# Tuning a nanobody against a bacterial lipoic acid-binding regulatory protein

The target was a bacterial lipoic acid-binding regulatory protein: MADGRRPEELLVFPCDYQFKVFTDRADVGVFRRTMIERARGVVGGSRLSVSERKSSRGRYTCFTMTVAVASRQQVDGVYQALRCLEGVCYLL

The starting binder was this nanobody: EVQLVESGGGLVQTGDSLRLSCAASGSTSSISLMAWFRQAPGKQRELVARVDKDGDTDYADFAKVRFTISRDTAKQTVYLQMSSLRPEDTAVYYCAVWRGTISYWGQGTQVTVSS

Co-folded model of the target and the binder:
Amino acid sequence: MADGRRPEELLVFPCDYQFKVFTDRADVGVFRRTMIERARGVVGGSRLSVSERKSSRGRYTCFTMTVAVASRQQVDGVYQALRCLEGVCYLL
Amino acid sequence: EVQLVESGGGLVQTGDSLRLSCAASGSTSSISLMAWFRQAPGKQRELVARVDKDGDTDYADFAKVRFTISRDTAKQTVYLQMSSLRPEDTAVYYCAVWRGTISYWGQGTQVTVSS
Repeated sequence: MADGRRPEELLVFPCDYQFKVFTDRADVGVFRRTMIERARGVVGGSRLSVSERKSSRGRYTCFTMTVAVASRQQVDGVYQALRCLEGVCYLL
Repeated sequence: EVQLVESGGGLVQTGDSLRLSCAASGSTSSISLMAWFRQAPGKQRELVARVDKDGDTDYADFAKVRFTISRDTAKQTVYLQMSSLRPEDTAVYYCAVWRGTISYWGQGTQVTVSS
């Protein structure tokens, strides 16, 4: 999977982890629902919340999805799932 | 390939300002997004600010008032102007850029803010 080389994070699990997802899709409600479903495929019933805002010029909807994760494998799994999601412009 | 060179970090006092720079070289014509992240020990790396090639920006809540991101497209350089620095801003600051779906990351520059 070609996502470049991210520096390693040294985290203590379990923890709340924030995923930043940017989309230019007009159907943001559908996008949000699909994004959450894909994360749920990895973390199951773990606590998950989403907030959103527009970027400064309104080009993107910026989702912050905060997920209670139990392991590095779950973090990596959510990133993998979100990379496959249609309509993602940036995944930070 | 894209290479990133970060500079500007250091040890400063509470209330000081500091400007971080990150110069991108290599295959830079298709860089769509430049960003700064920071990571304190034992914490998740967090987005500080990002800017795209058209000047669209987004800031973390902690950064909105005190930090400014900018880019010089001719130099393919991104800056982070940090003002009113506090001890809680102590972290390694990373530059990152996106070319399509591929991200490239700098080695990080340490910022330490003492009281």

Every structure and binding outcome here was predicted by computation, and none was measured.

## The CDR3 loop

The first design made the mutation Thr101Glu in the binder's CDR3 (numbered sequentially along the chain). The threonine had no stable contact with the target. After Thr101Glu, the binder was predicted to bind tighter, and this design became the reference for further mutations.

Glu101 found no stable partner either, although the binder's Asp58 now rested against target Cys62. A negative charge may suit this arginine-rich site, but the local contacts did not explain the gain.

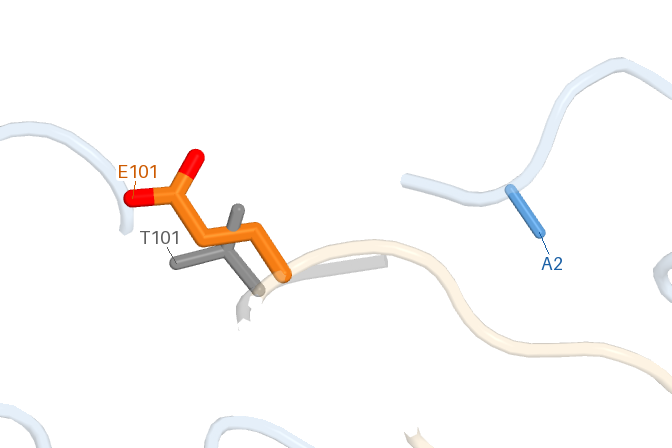
Thr101Glu and target Ala2, with the old side chain in gray, the new one in orange and the target in blue. Here and below, any dashes link polar atoms that lie close in one sampled model; the text counts only contacts that most of the models share.

Gly100Met and Ser103Tyr came together in the same loop. Gly100 had no lasting target contact, and Ser103 only grazed target Arg6. The pair made for a worse predicted binder and was dropped.

Met100 stayed unengaged, while Tyr103 lay against target Leu91 and Leu92 and hydrogen-bonded to the Leu91 backbone. Losses elsewhere included binder Ser32's hydrogen bond to target Tyr90 and binder Asp61's salt bridge to target Arg53. Accommodating the larger residues may have shifted the binder.

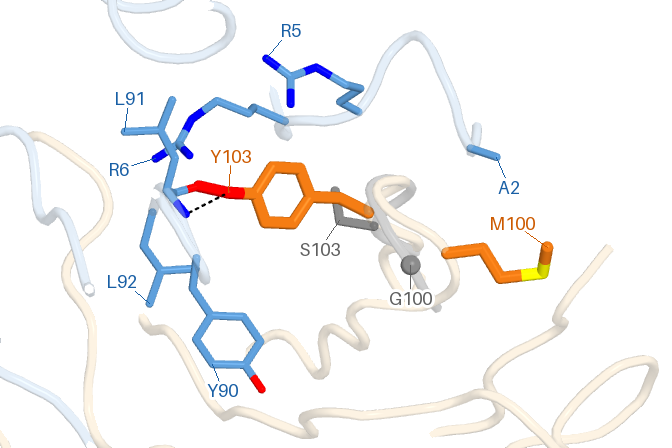
Ser103Tyr and Gly100Met, with target residues including Arg6, Tyr90, Leu91 and Leu92.

## Asp56 in CDR2 and the neighboring loops

Asp56Tyr replaced a CDR2 residue that hydrogen-bonded to target Ser55 and Ser56 and to the backbone of Ser56 and Arg57, while leaning on Arg57. Predicted affinity fell relative to the reference, so the aspartate stayed.

Tyr56 still leaned on target Arg57 but made none of those hydrogen bonds. Its binder neighbors Asp54 and Thr57 also lost bonds to that target loop. A bulky ring probably could not replace a compact carboxylate among so many polar groups.

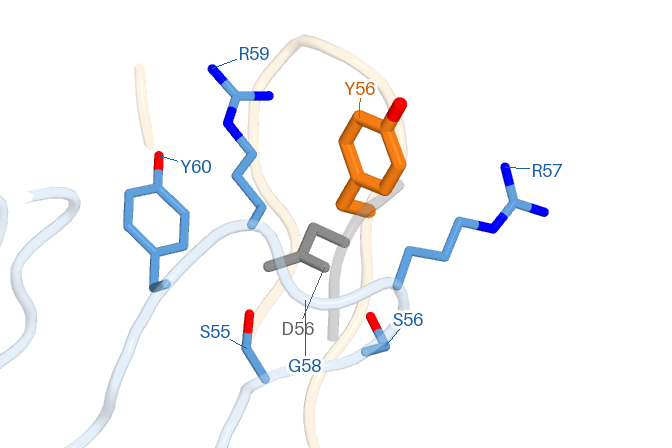
Asp56Tyr beside the target stretch from Ser55 to Tyr60.

Another design paired Ser32Asp in CDR1 with Ser103Tyr. Ser32 had rested against target Tyr90 and hydrogen-bonded to it, while Ser103 skimmed target Arg6. In the model, this variant engaged the target less strongly than the reference did, and it was set aside.

Asp32 kept the hydrogen bond but not the packing. Tyr103 reached target Leu92 as the binder's Trp98 lost it, suggesting that one contact had merely been traded for another.

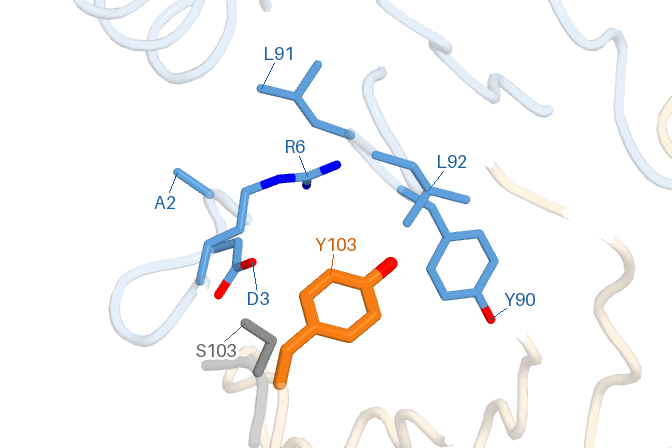
Ser103Tyr, with target residues including Arg6, Tyr90 and Leu92.

Asp56Gly removed the side chain that bonded to the target's Ser55–Arg57 loop. After this mutation, the binder was expected to bind more loosely, and the reference was kept.

Gly56 only brushed target Ser56 and Arg57, and binder Asp58 came away from target Phe22 and Cys62. With both a large and a tiny replacement faring worse, the likely common cause was the loss of aspartate's hydrogen bonds.

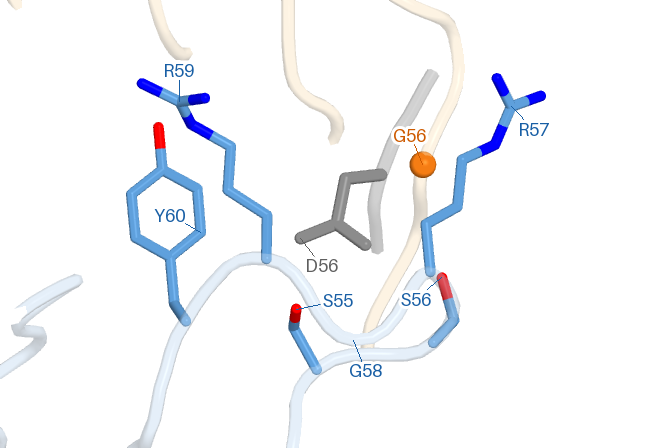
Asp56Gly with target Ser55 through Tyr60.

Asp56Asn was combined with Ser103Thr, putting a neutral amide into that hydrogen-bond network and adding a methyl group to the serine near target Arg6. These mutations made for a far worse predicted binder and were discarded.

The complex could not be modelled with confidence, so there were no new contacts to read. Asparagine is about the size of aspartate, which hints that charge mattered, although Ser103Thr may have contributed.

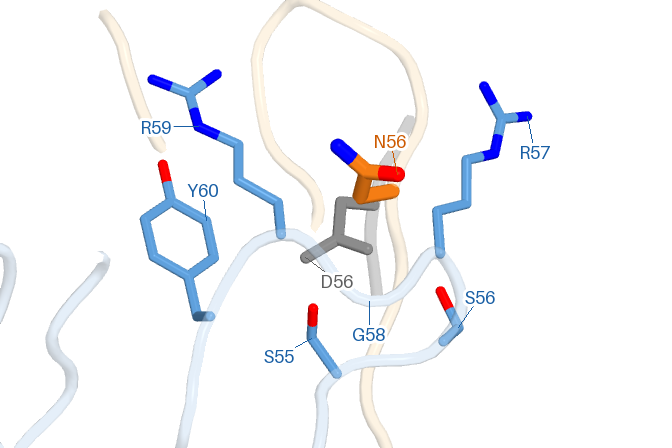
Asp56Asn with target residues Ser55 to Tyr60.

## CDR1 and CDR3 around target Tyr90

Ser32Asp, Gly100Met and Ser103Tyr were then combined. Ser32 had bonded to target Tyr90, Gly100 had no regular partner, and Ser103 lightly touched target Arg6. Computed affinity dropped below that of the reference, which stayed in place.

Asp32 preserved both the bond and the packing with target Tyr90, and Met100 remained free. Tyr103 made a backbone hydrogen bond with target Gly4 and met target Leu92, which binder Trp98 again lost. The two aromatic side chains may have competed for space.

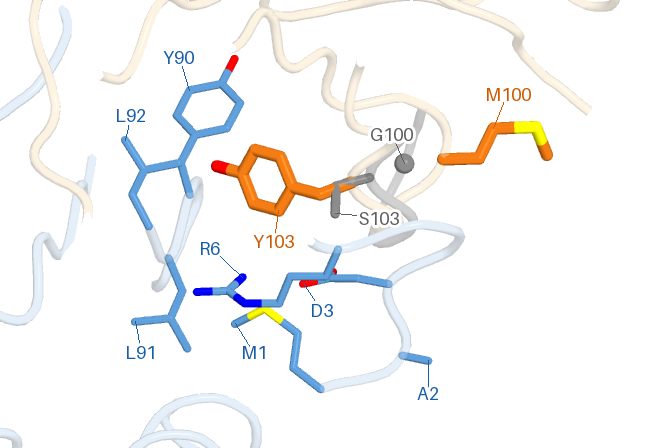
Ser103Tyr and Gly100Met, with target residues including Met1, Arg6, Tyr90 and Leu92.

Ser32Thr, on its own, added a methyl group to the serine that bonded to target Tyr90. This variant was predicted to engage the target about as strongly as the reference did, and it was not adopted.

Thr32 kept the serine's contacts and added a hydrogen bond from its backbone to the same tyrosine. Binder Asp54, however, lost its salt bridge to target Arg59, possibly cancelling any benefit.

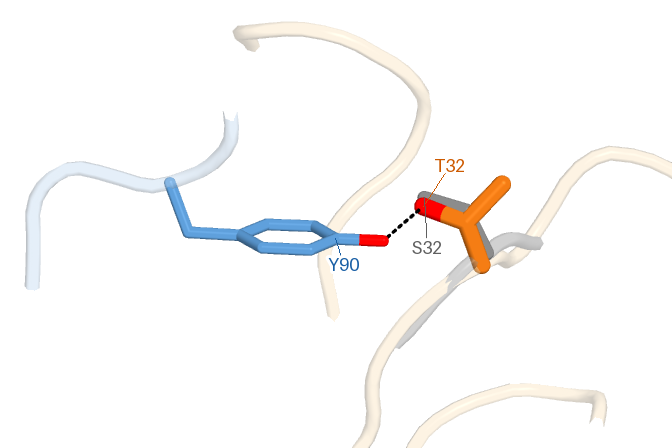
Ser32Thr beside target Tyr90.

Ser32Asp was also tried alone, placing a charge where the serine met target Tyr90. After this mutation, the binder was expected to bind much as before, so the reference did not change.

Asp32 lay against the tyrosine without a hydrogen bond, and binder Trp98 lost its contact with that ring. Position 32 seemed tolerant of small polar residues, so Ser32Asp by itself probably did not explain the earlier declines.

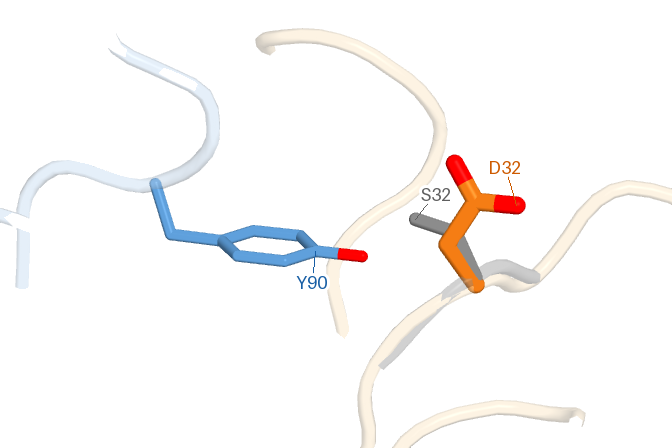
Ser32Asp beside target Tyr90.

Leu33Asn in CDR1 was paired with Ser103Tyr. Leu33 had made nonpolar contact with target Tyr90 and Leu92, while Ser103 scarcely reached target Arg6. The pair made for a better predicted binder, and both mutations joined Thr101Glu in the reference.

Asn33 stayed against target Tyr90 and hydrogen-bonded to it, as binder Ser32 lost its own bond. Tyr103 settled against target Met1, Ala2 and Leu92, while binder Asp58 gave up its salt bridge to target Arg53. Removing the leucine may have made room for Tyr103 at target Leu92, though neither mutation was tested alone.

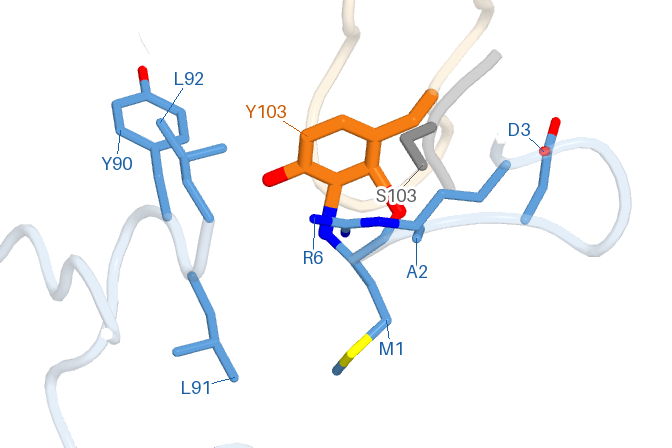
Ser103Tyr, with target residues including Met1, Ala2, Tyr90 and Leu92.

## CDR2 around target Arg59

Asp54Asn and Gly55Thr in CDR2 came with Tyr103Ala. Asp54 had formed a salt bridge to target Arg59 and a backbone hydrogen bond to target Arg57. Gly55 grazed target Ser56 and Arg57, and Tyr103 touched target Met1, Ala2 and Leu92. Predicted affinity fell far below the reference, and the design was dropped.

Asn54 retained the backbone bond but not the salt bridge, and Ala103 merely brushed target Gly4. Thr55 added hydrogen bonds to target Arg57, which apparently could not repay the lost charge pairing and packing.

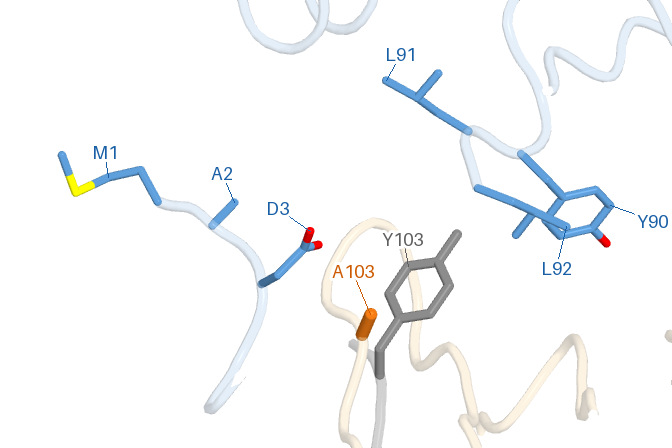
Tyr103Ala, with target residues including Met1, Ala2 and Leu92.

Asp52Tyr and Thr57Ser both lay in CDR2. Asp52 had also paired with target Arg59, and Thr57 hydrogen-bonded to target Ser56 through its backbone and side chain. As modelled, the variant engaged the target much less strongly than the reference did, and neither mutation was kept.

Ser57 reproduced the threonine's bonds. Tyr52 exchanged the salt bridge for contact with target Tyr60 and Tyr90, while binder Asn33 and Trp98 came off target Tyr90 and Leu92, respectively. Crowding by the new ring was the likelier cause, though it was not isolated.

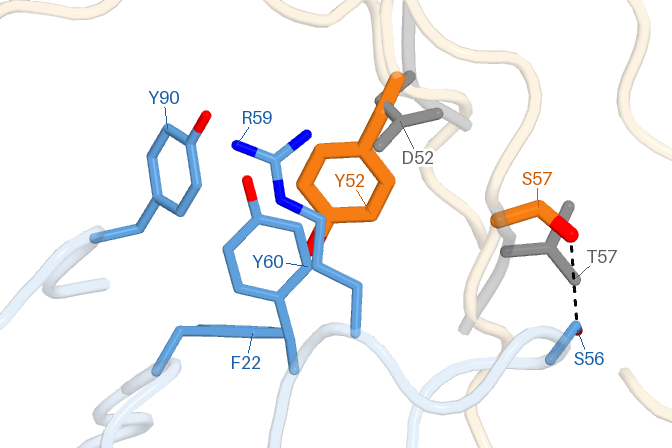
Thr57Ser and Asp52Tyr with target Phe22, Ser56, Arg59, Tyr60 and Tyr90.

## Around the target's C-terminus

One design combined Ser32Asp, Trp98Ala and Gly100Met. In the reference, Ser32 now only skimmed target Tyr90, Trp98 in CDR3 covered target Tyr90 and Leu92, and Gly100 had no settled contact. Together the mutations made for a better predicted binder, and all three entered the reference.

Asp32 hydrogen-bonded to target Tyr90 and packed against it, while Ala98 hardly reached target Leu92. Met100 now lay against the target's helical Arg83 and formed a backbone-to-backbone hydrogen bond with target Leu91. Binder Asp58 also regained its salt bridge to target Arg53.

Met100 had found no partner in the designs that retained Trp98. Removing the tryptophan may therefore have let CDR3 settle closer to the target, but the credit belongs to the three mutations as a set.

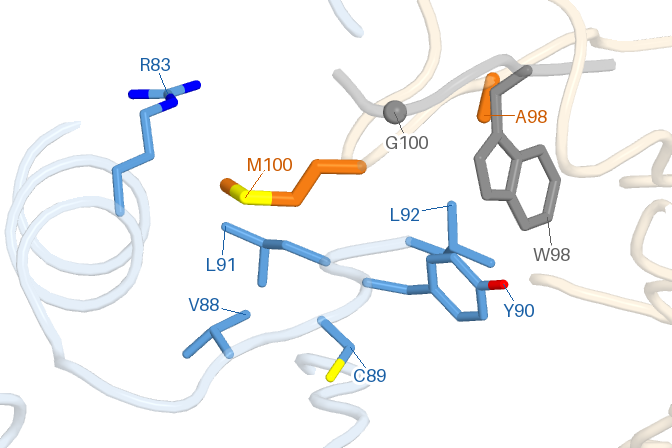
Gly100Met and Trp98Ala with target Arg83 and Val88 through Leu92.

Arg50Glu in CDR2 and Arg99Met in CDR3 replaced two positive residues. Arg50 had lain against target Phe22 and Leu92, whereas Arg99 only grazed target Tyr90. After these mutations, the binder was predicted to bind far more loosely, and both arginines stayed.

No reliable placement of the binder emerged. One possibility is that a glutamate was unfavorable among CDR2's many aspartates, but there were no contacts to confirm this or to separate the two mutations.

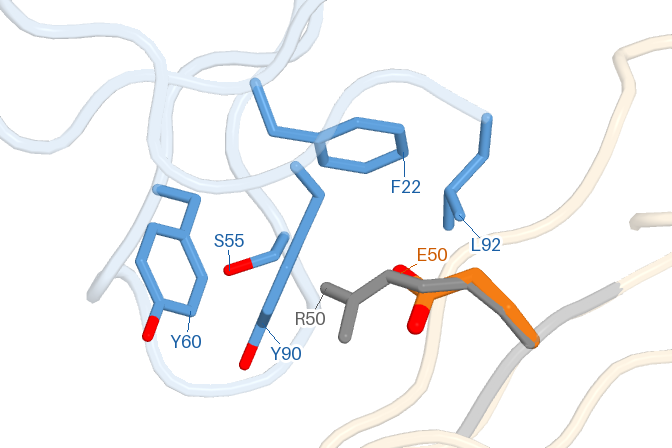
Arg50Glu, with the variant laid onto the reference pose beside target Phe22, Ser55, Tyr60, Tyr90 and Leu92.

Tyr104His altered a CDR3 residue with no persistent target contact. Computed affinity stayed roughly level with the reference, which kept its tyrosine.

His104 made only glancing contact with target Asp3 and Gly4. This position probably sat too near the edge of the interface for the exchange of rings to matter.

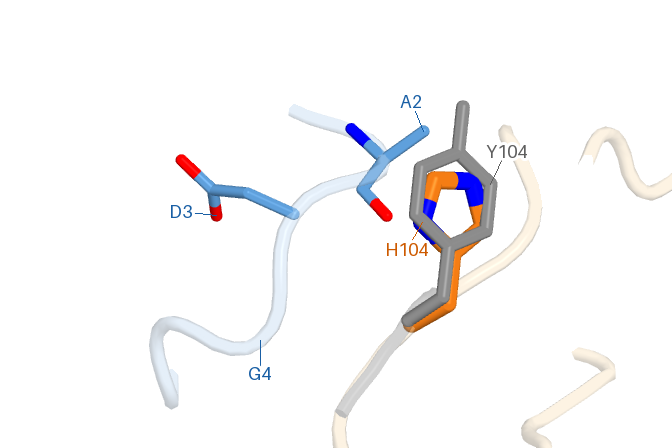
Tyr104His with target Ala2, Asp3 and Gly4.

Tyr103Leu and Tyr104Phe made that stretch more hydrophobic. By now Tyr103 only brushed target Gly4, and Tyr104 had no steady partner. The variant was predicted to engage the target far less strongly than the reference did, and it was discarded.

Leu103 reached target Leu92, and Phe104 grazed target Asp3. Meanwhile, target Leu91 lost its backbone bond with binder Met100 and its packing with binder Glu101. Tyr103 may have supported the loop's shape despite touching little, although Tyr104Phe could share the blame.

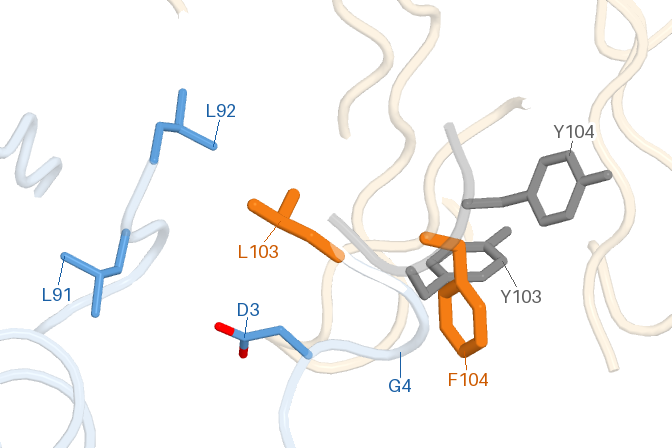
Tyr103Leu and Tyr104Phe with target Asp3, Gly4, Leu91 and Leu92.

Asn33Leu and Met100Gly restored two starting residues, alongside Ile102Arg in CDR3. Asn33 had touched target Tyr90, Met100 held target Arg83 and Leu91, and Ile102 rested on target Leu92. After these mutations, the binder was expected to bind much more loosely, so the reference stood.

Leu33 contacted target Tyr90 and Leu92, but Gly100 had no stable partner and Arg102 only skimmed target Met1. Binder Glu101 lost the packing and salt bridge it had by then acquired with target Arg83. CDR3 appeared to have released its hold on this patch.

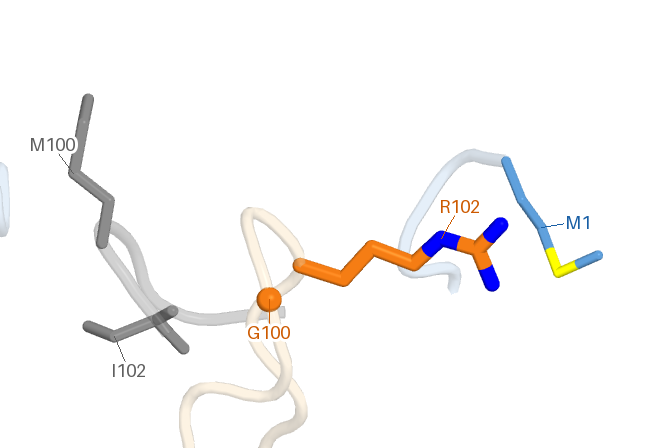
Met100Gly and Ile102Arg with target Met1, the old binder laid onto the new pose.

Arg50Leu put a shorter, uncharged side chain where the arginine spanned target Phe22 and Leu92. Predicted affinity fell relative to the reference, and the mutation was not kept.

Leu50 touched only target Phe22. Binder Phe37 also lost target Leu92, and binder Asp61 lost its salt bridge to target Arg53. New polar contacts from binder Asp52 and Asp56 apparently did not compensate. Arginine's reach, and perhaps its charge, seemed to suit this position.

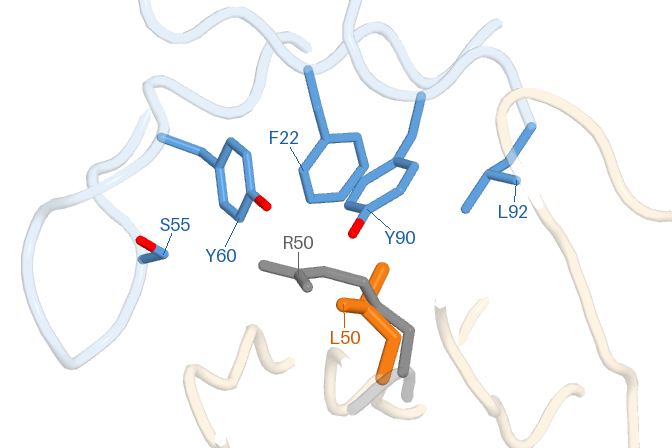
Arg50Leu with target Phe22, Ser55, Tyr60, Tyr90 and Leu92.

Ile102Glu introduced a negative charge where the isoleucine rested on target Leu92. It made for a far worse predicted binder and was dropped.

Glu102 made no lasting contact. Binder Asp32 and Arg50 lost their packing against target Tyr90 and Leu92, respectively, and binder Asp56 lost a hydrogen bond to target Ser56. This single mutation suggested that position 102 needs a nonpolar side chain, consistent with the design containing Ile102Arg.

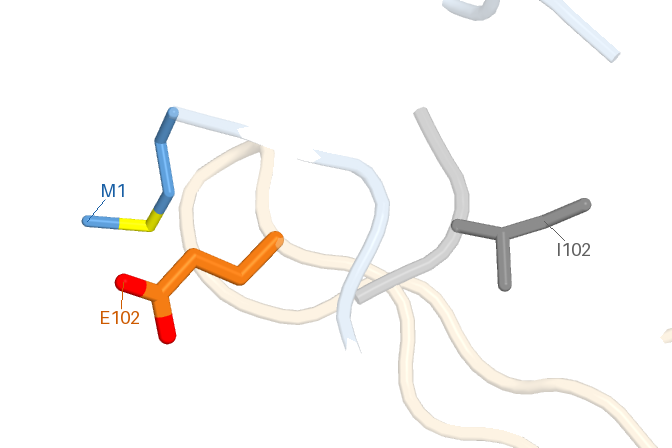
Ile102Glu with target Met1, the old binder laid onto the new pose.

## The whole interface

The best design carried Ser32Asp, Leu33Asn, Trp98Ala, Gly100Met, Thr101Glu and Ser103Tyr. It was predicted to be a far better binder than the starting nanobody, and its interface was modelled with confidence.

Its sequence was: EVQLVESGGGLVQTGDSLRLSCAASGSTSSIDNMAWFRQAPGKQRELVARVDKDGDTDYADFAKVRFTISRDTAKQTVYLQMSSLRPEDTAVYYCAVARMEIYYWGQGTQVTVSS

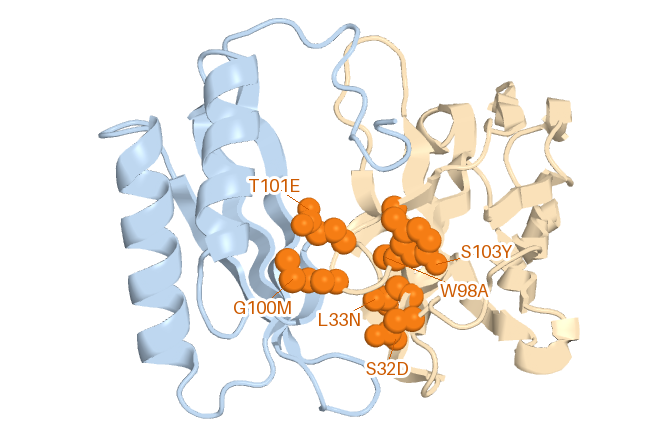
The final complex, with the target in pale blue, the binder in pale orange and side chains that differ from the start as orange spheres.

The predictions favored an acidic CDR2 facing the target's serines and arginines. Binder Asp56 and Thr57 hydrogen-bonded to the target's Ser55–Arg57 loop, and binder Asp54 paired with target Arg59. Binder Asp58 and the framework's Asp61 paired with target Arg53.

Around target Tyr90, they favored small polar side chains, supplied by binder Asp32, Asn33 and Asp52. Target Leu92 called for nonpolar surface, from binder Phe37, Ile102 and the long side chain of Arg50. Binder Met100 and Glu101 held target Arg83 and Leu91, in a loop that also carried the small Ala98 and the aromatic Tyr103.

The predictions argued against replacing the binder's Asp56 or Arg50, or putting a charge at position 102. Less directly, combined mutations warned against a bulky ring at 52, a neutral residue at 54, and removing Tyr103 once it was established. They also favored judging CDR1 and CDR3 mutations together, since Asp32, Met100 and Tyr103 all appeared in weaker designs as well as in the best one.